Substitutions in a minibinder against a PEP-CTERM sorting domain-containing protein

The target is a PEP-CTERM sorting domain-containing protein from Phycisphaerales.

Target sequence: MTSTVSRLTFVSLVAFAGSAHADDLTPPPWRFNPGTTVQHWDFSSGPTGVTPDALPLNNPYGTPLLQPSTTSTWFPTFAGANDVWEITTGDLQFEVPNTGVQQHQKELWLQVTYYDATGAGFGPNYSVAGTTGVFTQIGAPQQTFLPNGWVHELTKWNVASCPSLERITIFGGIAGAATVIDQVVIDTQCMPIPAPGATALLGLGGLVALRRKR

Starting binder sequence: MSLEELERIIRQLYEQRREIIEAMLREQRASGEELESELRSLRQNFDIKFDYYKKRFEERFRALQ

This is the structural model for those sequences.
Amino acid sequence: MTSTVSRLTFVSLVAFAGSAHADDLTPPPWRFNPGTTVQHWDFSSGPTGVTPDALPLNNPYGTPLLQPSTTSTWFPTFAGANDVWEITTGDLQFEVPNTGVQQHQKELWLQVTYYDATGAGFGPNYSVAGTTGVFTQIGAPQQTFLPNGWVHELTKWNVASCPSLERITIFGGIAGAATVIDQVVIDTQCMPIPAPGATALLGLGGLVALRRKR
Amino acid sequence: MSLEELERIIRQLYEQRREIIEAMLREQRASGEELESELRSLRQNFDIKFDYYKKRFEERFRALQ
């Protein structure tokens, strides 16, 4: 009597080094939770591509759209990167559909990889708006310097509402230096505003550390 | 040239850049609440990034001394 045992062995080899060098370096920890969106443009669909063309991508509320300004130019290569938008005198406008629930707040994470020829840090600037509320940037930009003059930048934004549409515009940098965009990732989370009683309880926990400061 | 004079020059260039971008945005949008909201977020972004770059510039300047 012979018994035969068949084994199916899965070998998972995770090789992310090449795919993660410039894109999506700082994903939010809440990505893919209910009430979130994520959209990514690496511009691989060319100068006429307007919908997100890279992963991650999840938006159950509609189709995000890109509108380059008429003075923006797409290039197949620039400074060691593929598929880029040169926006020195122009802009890239992104529209992100969303849920729009009342009495919620929203957090938006904007990741942009850009070329900065000046080395002085005069990279692109942003406007962020929605159908309701006023967006406020939270803290300083978080930058990662990459080879060949590229910079990955994360900015975080908050609004005391949950707009049904966000518009993010990326403007070209200072005159005399090229501004080139390699990729954009936009994440949003719409979440309830904490109740006043919860704030009081958190205040009790924090009083020991902060009493000396007020 | 002093560090204070360099900071003043950089601030002036940054403010001139902001004015150009605000003019571009006004050209692309109808006036109203949407434009006002975009301008407010843009101005805040400029202020935050200017402060960030000023700190980096000061660090480089001291390192060269």
């Amino acid at each position: 009597m012979t018994s035969t045992v068949s084994r199916l062995t899965f070998v998972s080899l995770v090789a992310f080094a090449g795919s993660a060098h410039a894109d999506d370096l700082t994903p939010p920890p809440w990505r893919f939770n209910p009430g979130t969106t994520v959209q990514h443009w690496d511009f691989s669909s060319g100068p006429t591509g307007v919908t997100p063309d890279a992963l991650p991508l999840n938006n159950p509320y509609g189709t995000p759209l890109l509108q380059p300004s008429t003075t923006s130019t797409w290039f197949p290569t620039f400074a060691g990167a593929n598929d880029v938008w040169e926006i020195t005198t122009g802009d890239l406008q992104f529209e992100v559909p969303n849920t729009g629930v009342q009495q919620h707040q929203k957090e938006l994470w904007l990741q942009v990889t850009y070329y900065d020829a000046t080395g002085a840090g005069f990279g692109p600037n942003y406007s962020v708006a929605g159908t309701t509320g006023v967006f406020t940037q939270i803290g300083a930009p978080q930058q990662t310097f990459l080879p060949n003059g590229w910079v990955h930048e994360l900015t975080k934004w908050n609004v005391a509402s949950c707009p049904s549409l966000e518009r993010i515009t990326i403007f070209g940098g200072i005159a005399g230096a090229a501004t080139v965009i390699d990729q954009v990732v936009i994440d949003t989370q719409c979440m309830p505003i904490p109740a006043p009683g919860a704030t009081a309880l958190l205040g009790l926990g924090g009083l020991v550390a902060l009493r000396r400061k007020r | 040239m002093s560090l204070e004079e360099l900071e003043r020059i950089i601030r002036q260039l940054y403010e001139q850049r902001r004015e150009i971008i605000e003019a571009m945005l006004r050209e692309q949008r109808a006036s109203g609440e949407e434009l006002e909201s975009e301008l407010r977020s843009l101005r805040q972004n400029f202020d935050i990034k200017f402060d960030y770059y000023k700190k980096r510039f000061e660090e480089r300047f001291r390192a060269l001394q």

All structures and binding effects described here are computed, and none has been measured.

Q: What does Q16A+E38A+Y52F do to the starting design, the first baseline? Binder Gln16 has no steady target contact, Glu38 grazes the target's strands around Ser127, and Tyr52 rests on target Pro141 and Gln143.

A: Predicted binding is essentially unchanged, so the baseline stays. Binder Phe52 keeps the tyrosine's contacts and adds target Ala140, while Ala38 hydrogen-bonds through its backbone to target Ser127. The tyrosine hydroxyl appears dispensable.

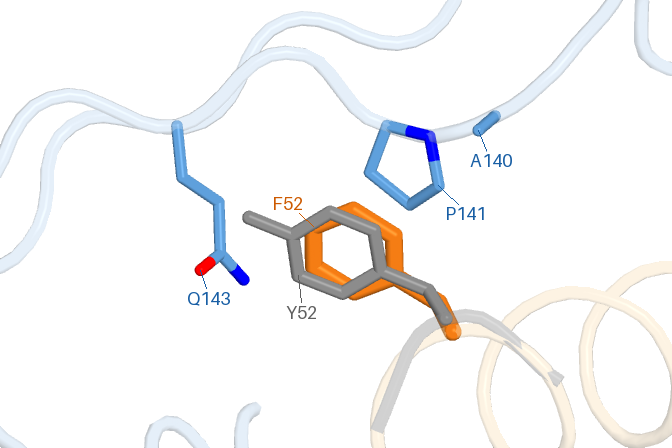
Y52F, with the old side chain gray, the new one orange, and target Ala140, Pro141 and Gln143 blue. The close-ups each come from a single predicted structure, whose polar contacts are dashed; the text follows the consensus of the predictions, so the two can differ.

Q: How does I21L+E38V+K49Y fare? Besides the lightly engaged Glu38, it replaces binder Ile21, which touches target Phe171, and Lys49, which forms a salt bridge to target Glu153 and a hydrogen bond to the Pro124 backbone.

A: It underperforms badly in silico, with no reliable binding pose. Losing the lysine's charge pair is a plausible cause, though the other substitutions may contribute.

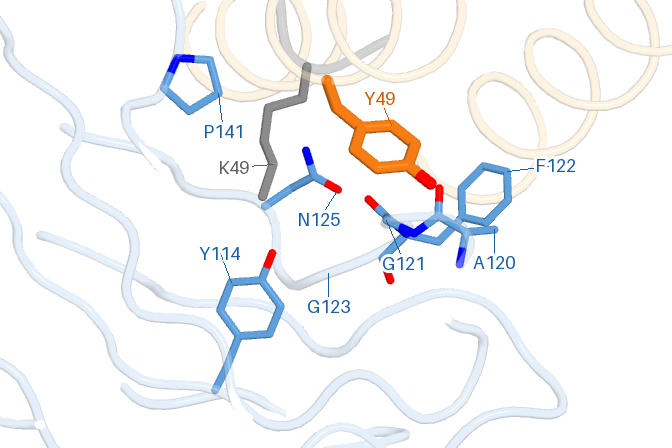
K49Y overlaid on the baseline pose, near target Phe122, Asn125 and Pro141.

Q: What about E34R+Q44F+R60E? Binder Glu34 pairs with target Arg167, Gln44 lies on target Thr136 and Gln137, and Arg60 hydrogen-bonds to the target's Gly119 backbone.

A: It is predicted to be severely damaging, and the binder cannot be placed confidently. Arginine at binder position 34 probably repels target Arg167, and Phe44 cannot reproduce the glutamine's hydrogen bond to the target's Gln137 backbone.

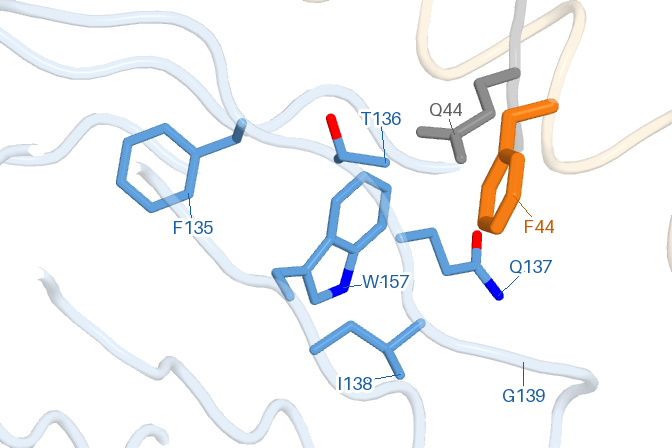
Q44F overlaid on the baseline pose, near target Thr136, Gln137 and Trp157.

Q: What follows from R29K+I48M+Y52Q? Arg29, in the binder's loop, hydrogen-bonds to target Gln93 but sits near positive Arg167. Binder Ile48 touches target Gln137, and Tyr52 covers target Pro141 and Gln143.

A: The set is predicted to be tolerated, without gain, and is not kept. Binder Lys29 disengages, Met48 additionally reaches target Gly139, and Gln52 touches target Pro141 and hydrogen-bonds to its backbone. These positions seem fairly accommodating.

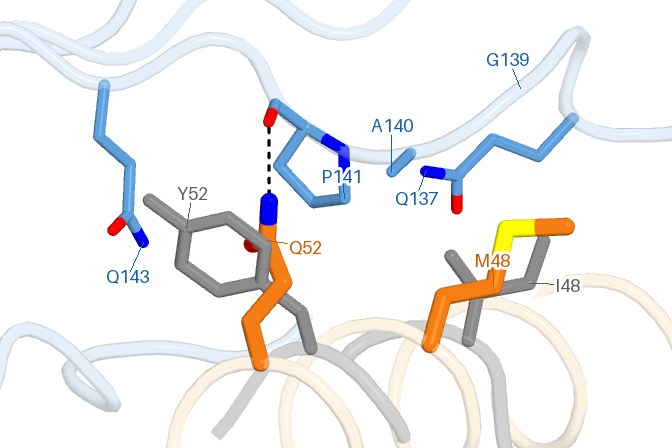
I48M+Y52Q beside target Gln137, Gly139 and Pro141.

Q: How does S37A+K49E+Y52A compare? Binder Ser37 skims the target around Gly133, Lys49 pairs with target Glu153, and Tyr52 lies over target Pro141.

A: It comes out far behind in the prediction, without a trustworthy pose. Binder Glu49 would face another negative charge, and Ala52 offers little packing surface, so both are suspects.

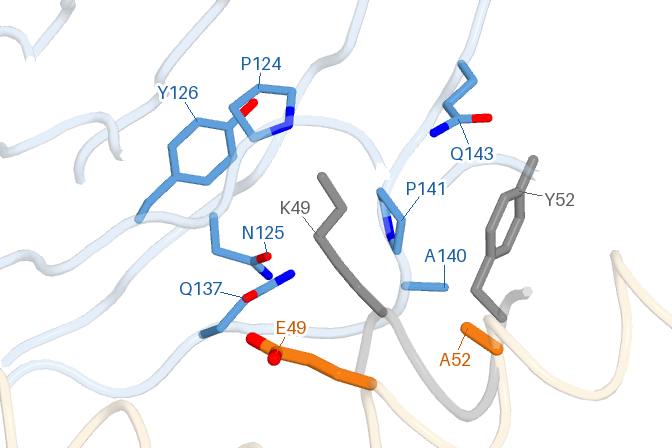
K49E+Y52A overlaid on the baseline pose, near target Pro124, Pro141 and Gln143.

Q: What happens with L13K+E34T+N45F? Binder Leu13 brushes target Ile174, and Glu34 pairs with target Arg167. Binder Asn45 sits against target Tyr126 and Trp157, hydrogen-bonding to Asn125, Gln137 and the Tyr126 backbone.

A: Predicted binding is sharply reduced. Binder Lys13 reaches target Ile174 and Ala175, but Thr34 makes no salt bridge, and Phe45 packs without the asparagine's hydrogen bonds. Packing apparently cannot repay these polar losses.

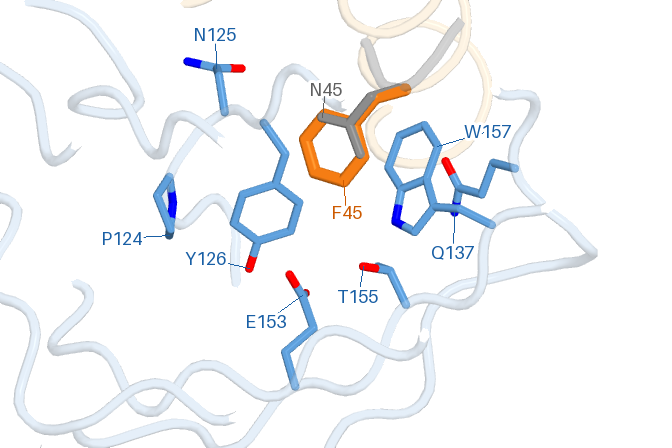
N45F among target Asn125, Tyr126, Gln137 and Trp157.

Q: Where does I9L+Q16A+Y52F land? Binder Ile9 and Gln16, in the first helix, have no steady target contact, while Tyr52 meets target Pro141 and Gln143.

A: It outperforms the baseline in silico and replaces it. Binder Leu9 and Ala16 remain off the interface, and Phe52 keeps the same partners. Elsewhere, binder Tyr53 gains a hydrogen bond to the target's Gly123 backbone, and Phe57 settles against target Ala120 and Phe122. Leucine and alanine favor helices and may steady the fold. Q16A+Y52F brought no gain alongside E38A, but that comparison does not isolate I9L.

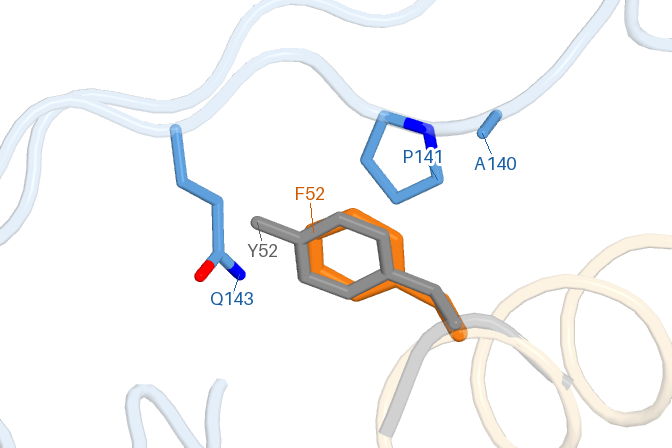
Y52F beside target Ala140, Pro141 and Gln143.

Q: What does Y14L+Y53E+R56M do to this baseline? Binder Tyr14 touches target Ile174, and Tyr53 lies along the target's Gly121–Gly123 loop, hydrogen-bonding to its backbone. Binder Arg56 rests on target Phe145 and hydrogen-bonds to Gln143 and the Ala120 backbone.

A: It is predicted to weaken binding greatly, and no dependable pose emerges. Removing both a ring and hydrogen-bond donors from beside that target loop may be responsible.

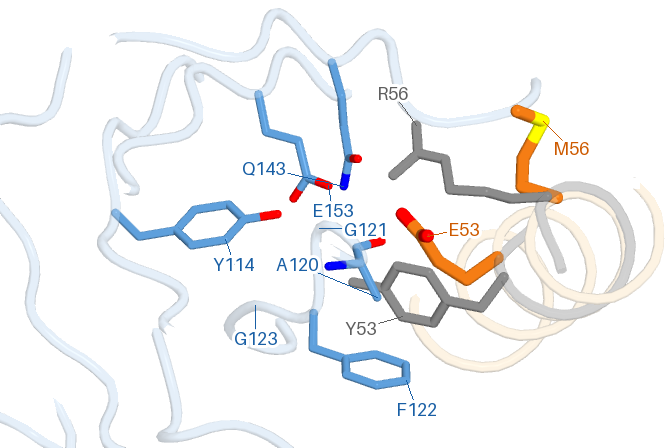
Y53E+R56M overlaid on the baseline pose, near target Ala120, Phe122 and Gln143.

Q: And L42T+Q44K+I48V? Binder Leu42 contacts target Phe171, while binder Gln44 and Ile48 both lean on target Gln137.

A: This mutant falls far behind in the prediction. Binder Thr42 misses target Phe171, Lys44 retains only target Thr136, and Val48 still touches target Gln137. Binder Asn45 also loses its hydrogen bond to target Asn125, suggesting that the middle of the second helix fits less closely.

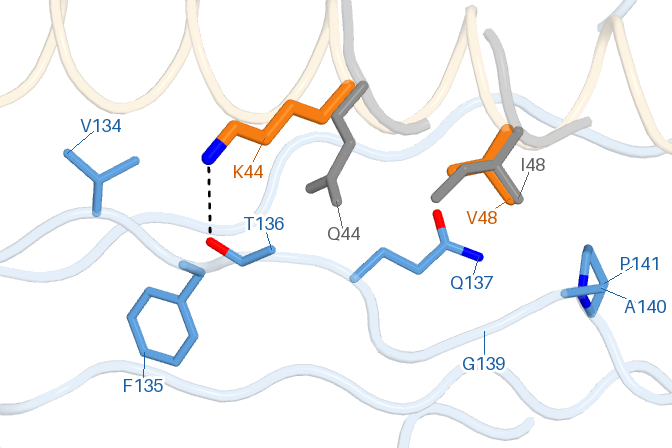
Q44K+I48V beside target Thr136, Gln137 and Gly139.

Q: What comes of S37H+S41W+Y53T? Binder Ser37 and Ser41 hydrogen-bond to the target backbone at Gly133 and Val128, respectively, and Tyr53 lies against target Gly121 and Phe122.

A: Predicted binding drops steeply, leaving the pose uncertain. Large rings may not fit where the serines approach the target backbone, and threonine is probably too short to stand in for tyrosine.

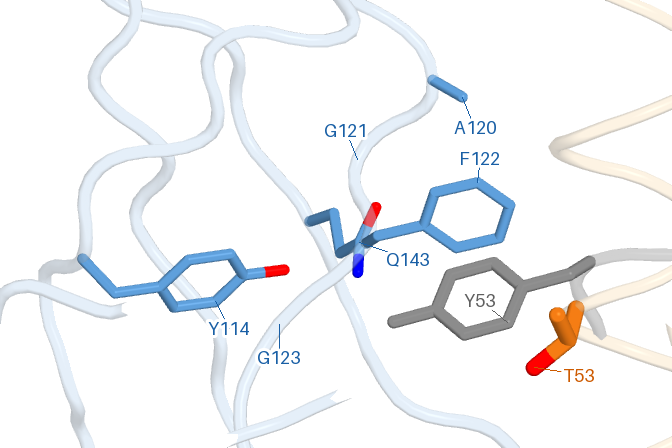
Y53T overlaid on the baseline pose, near target Gly121, Phe122 and Gly123.

Q: What is the effect of R17M+R29K+R60E? Binder Arg17 hydrogen-bonds to the backbone of target Thr88, Gly172 and Gly173, Arg29 to target Gln93, and Arg60 to the target's Gly119 backbone.

A: It is predicted to be highly damaging. Binder Met17 lies against target Gly173, Ile174 and Ala175, but all those hydrogen bonds disappear. Since R29K was tolerated in an earlier mutant, the likelier cause is the loss of binder Arg17 or Arg60, whose donor groups suit exposed loop carbonyls.

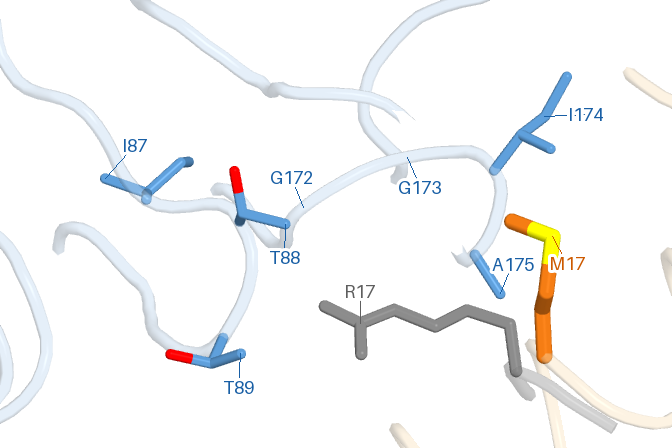
R17M beside target Thr88, Gly172, Gly173 and Ile174.

Q: How does I21M+Y53R+R60L perform? Binder Ile21 touches target Phe171, while Tyr53 and Arg60 engage the target's Gly119–Gly123 loop.

A: It underperforms in silico. Binder Met21 adds target Asn125, but Leu60 loses the arginine's hydrogen bond. Binder Arg53 stays against the loop and bonds to target Ala120 and Gln143, just as binder Arg56 loses those partners. The two arginines may be competing.

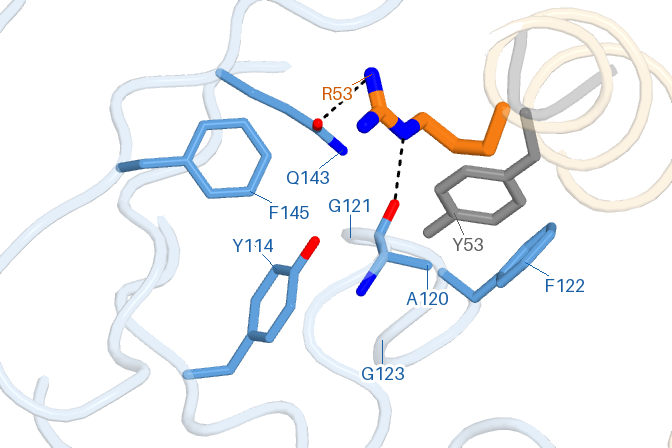
Y53R beside target Ala120, Gly121, Phe122 and Gln143.

Q: What results from L42F+N45W+F52M? Binder Leu42 meets target Phe171, Asn45 hydrogen-bonds to target Asn125, Tyr126 and Gln137, and Phe52 covers target Pro141 and Gln143.

A: Binding is predicted to be much weaker. Binder Met52 preserves the ring's contacts, but Phe42 shifts to target Tyr126, and Trp45 hydrogen-bonds only to target Gln137. The salt bridge from binder Glu34 also breaks, so the added bulk may displace the helix.

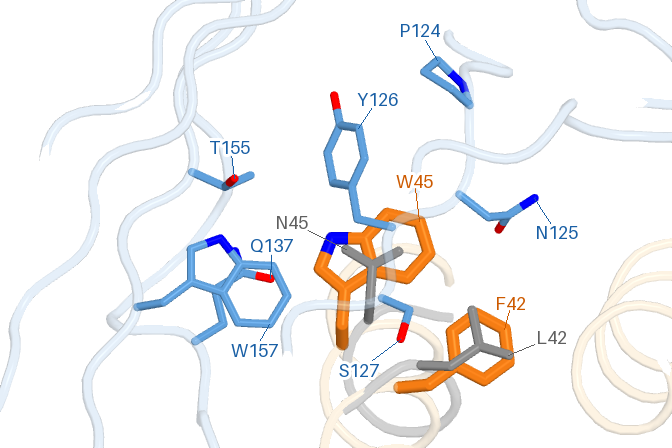
L42F+N45W among target Asn125, Tyr126, Gln137 and Trp157.

Q: How about E34Q+F46M+Y53R? Binder Glu34 pairs with target Arg167, Phe46 rests on target Asn125, and Tyr53 hydrogen-bonds to the backbone of target Gly121 and Gly123.

A: Predicted binding is reduced. Binder Met46 keeps its partner, but Gln34 only grazes target Arg167, and Arg53 lacks the bond to target Gly123. As in the other Y53R mutant, binder Arg56 loses its bond to target Ala120. Either this rearrangement or the missing salt bridge could explain the result.

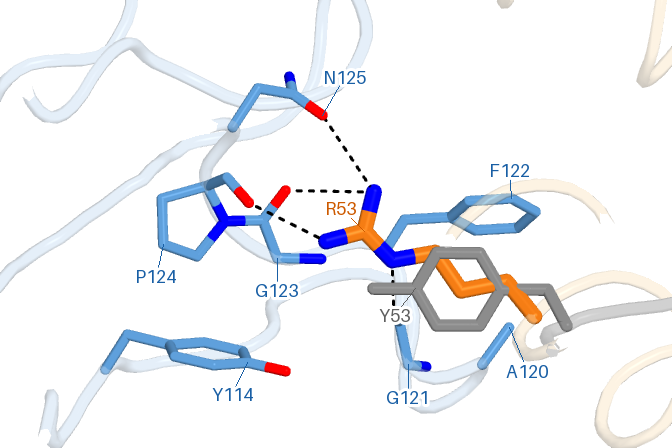
Y53R beside target Gly121, Phe122 and Gly123.

Q: What does I10V+Y14L+R40M bring? Binder Ile10, Tyr14 and Arg40 touch target Phe122, Ile174 and Val134, respectively.

A: It comes out ahead in the prediction and becomes the baseline. Each position keeps its partner, and binder Val10 also reaches target Ile174. Aliphatic side chains plausibly suit these nonpolar loop residues, although the contacts change too little to explain the gain or credit one substitution. The earlier setback with Y14L+Y53E+R56M now looks more attributable to positions 53 and 56.

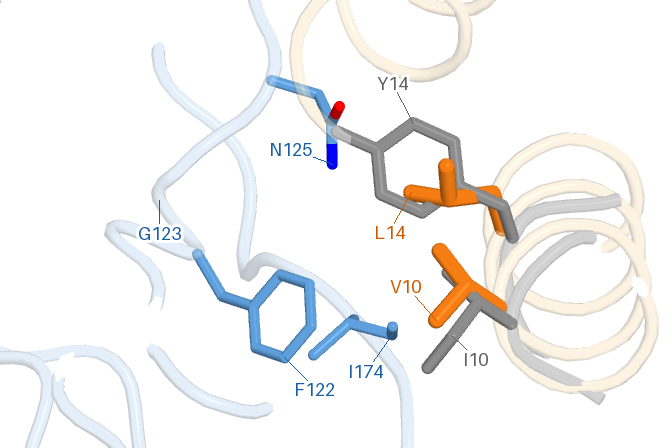
I10V+Y14L beside target Phe122 and Ile174.

Q: How does M24A+L42I+K49M compare with that baseline? Binder Met24 and Leu42 both contact target Phe171, and Lys49 bonds to target Glu153 and the Pro124 backbone.

A: It underperforms by a wide margin in silico. Binder Ala24 still touches target Phe171, but Ile42 does not, and Met49 trades both polar bonds for contact with target Pro141. Every mutant replacing binder Lys49 has fared very poorly, which suggests its charge matters, though it was never changed alone.

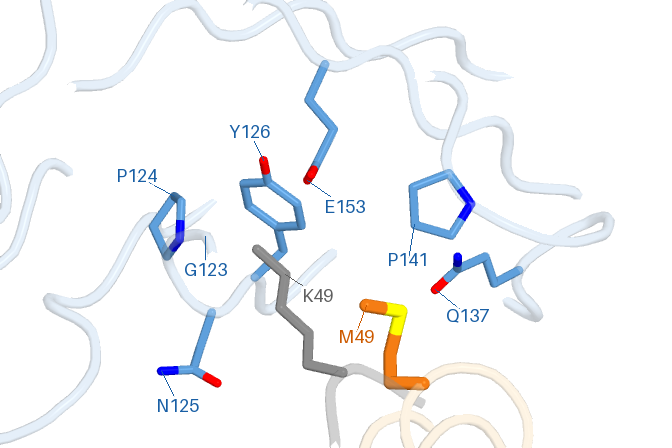
K49M beside target Pro124, Pro141 and Glu153.

Q: What happens with I21V+E38D+L42H? Binder Ile21 and Leu42 sit against target Phe171, and Glu38 lightly brushes target Ser127.

A: It is predicted to weaken binding greatly and is not kept. Binder Val21 and His42 both still reach target Phe171, and Asp38 gains a hydrogen bond to target Ser127, while binder Phe46 leaves target Asn125. These contacts hardly explain so large a drop, though partly burying a polar histidine may be costly.

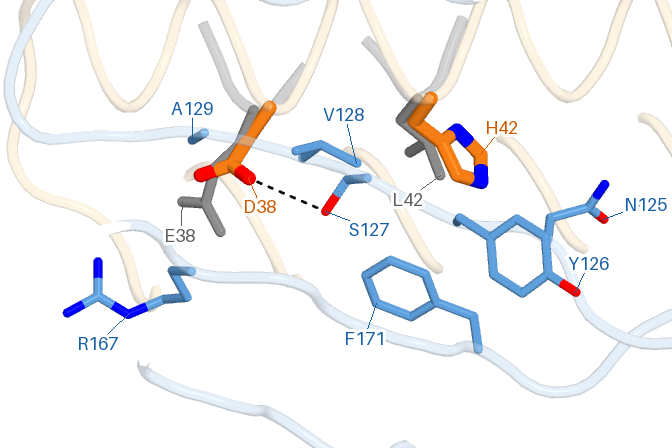
E38D+L42H beside target Ser127, Arg167 and Phe171.

The best design overall carries I9L+I10V+Y14L+Q16A+R40M+Y52F and far outperforms the starting design in silico.

Final binder sequence: MSLEELERLVRQLLEARREIIEAMLREQRASGEELESELMSLRQNFDIKFDFYKKRFEERFRALQ

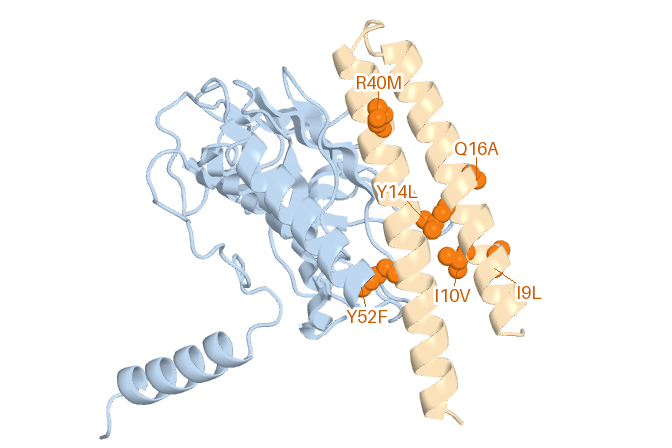
The final complex, with the target pale blue, the binder pale orange, and side chains that differ from the start as orange spheres.

The predictions favor a binder that combines nonpolar packing with well-placed polar anchors, although each preference is inferred from substitutions made in groups. For packing, they favor aliphatic residues at binder positions 10 and 14 near target Phe122 and Ile174, methionine at 40 against target Val134, and binder Ile21 and Leu42 against target Phe171. Phenylalanine suits binder position 52, which also seems to accept tyrosine or glutamine.

The favored anchors are binder Glu34 opposite target Arg167, binder Lys49 opposite target Glu153, and a compact, hydrogen-bonding Asn45 beside target Tyr126 and Gln137. The target's glycine-rich loops offer backbone partners for binder Arg17, Tyr53, Arg56 and Arg60. The predictions argue against removing or reversing the paired charges, stripping those loop hydrogen bonds, replacing binder Leu42, or putting large rings at binder positions 37, 41 and 45.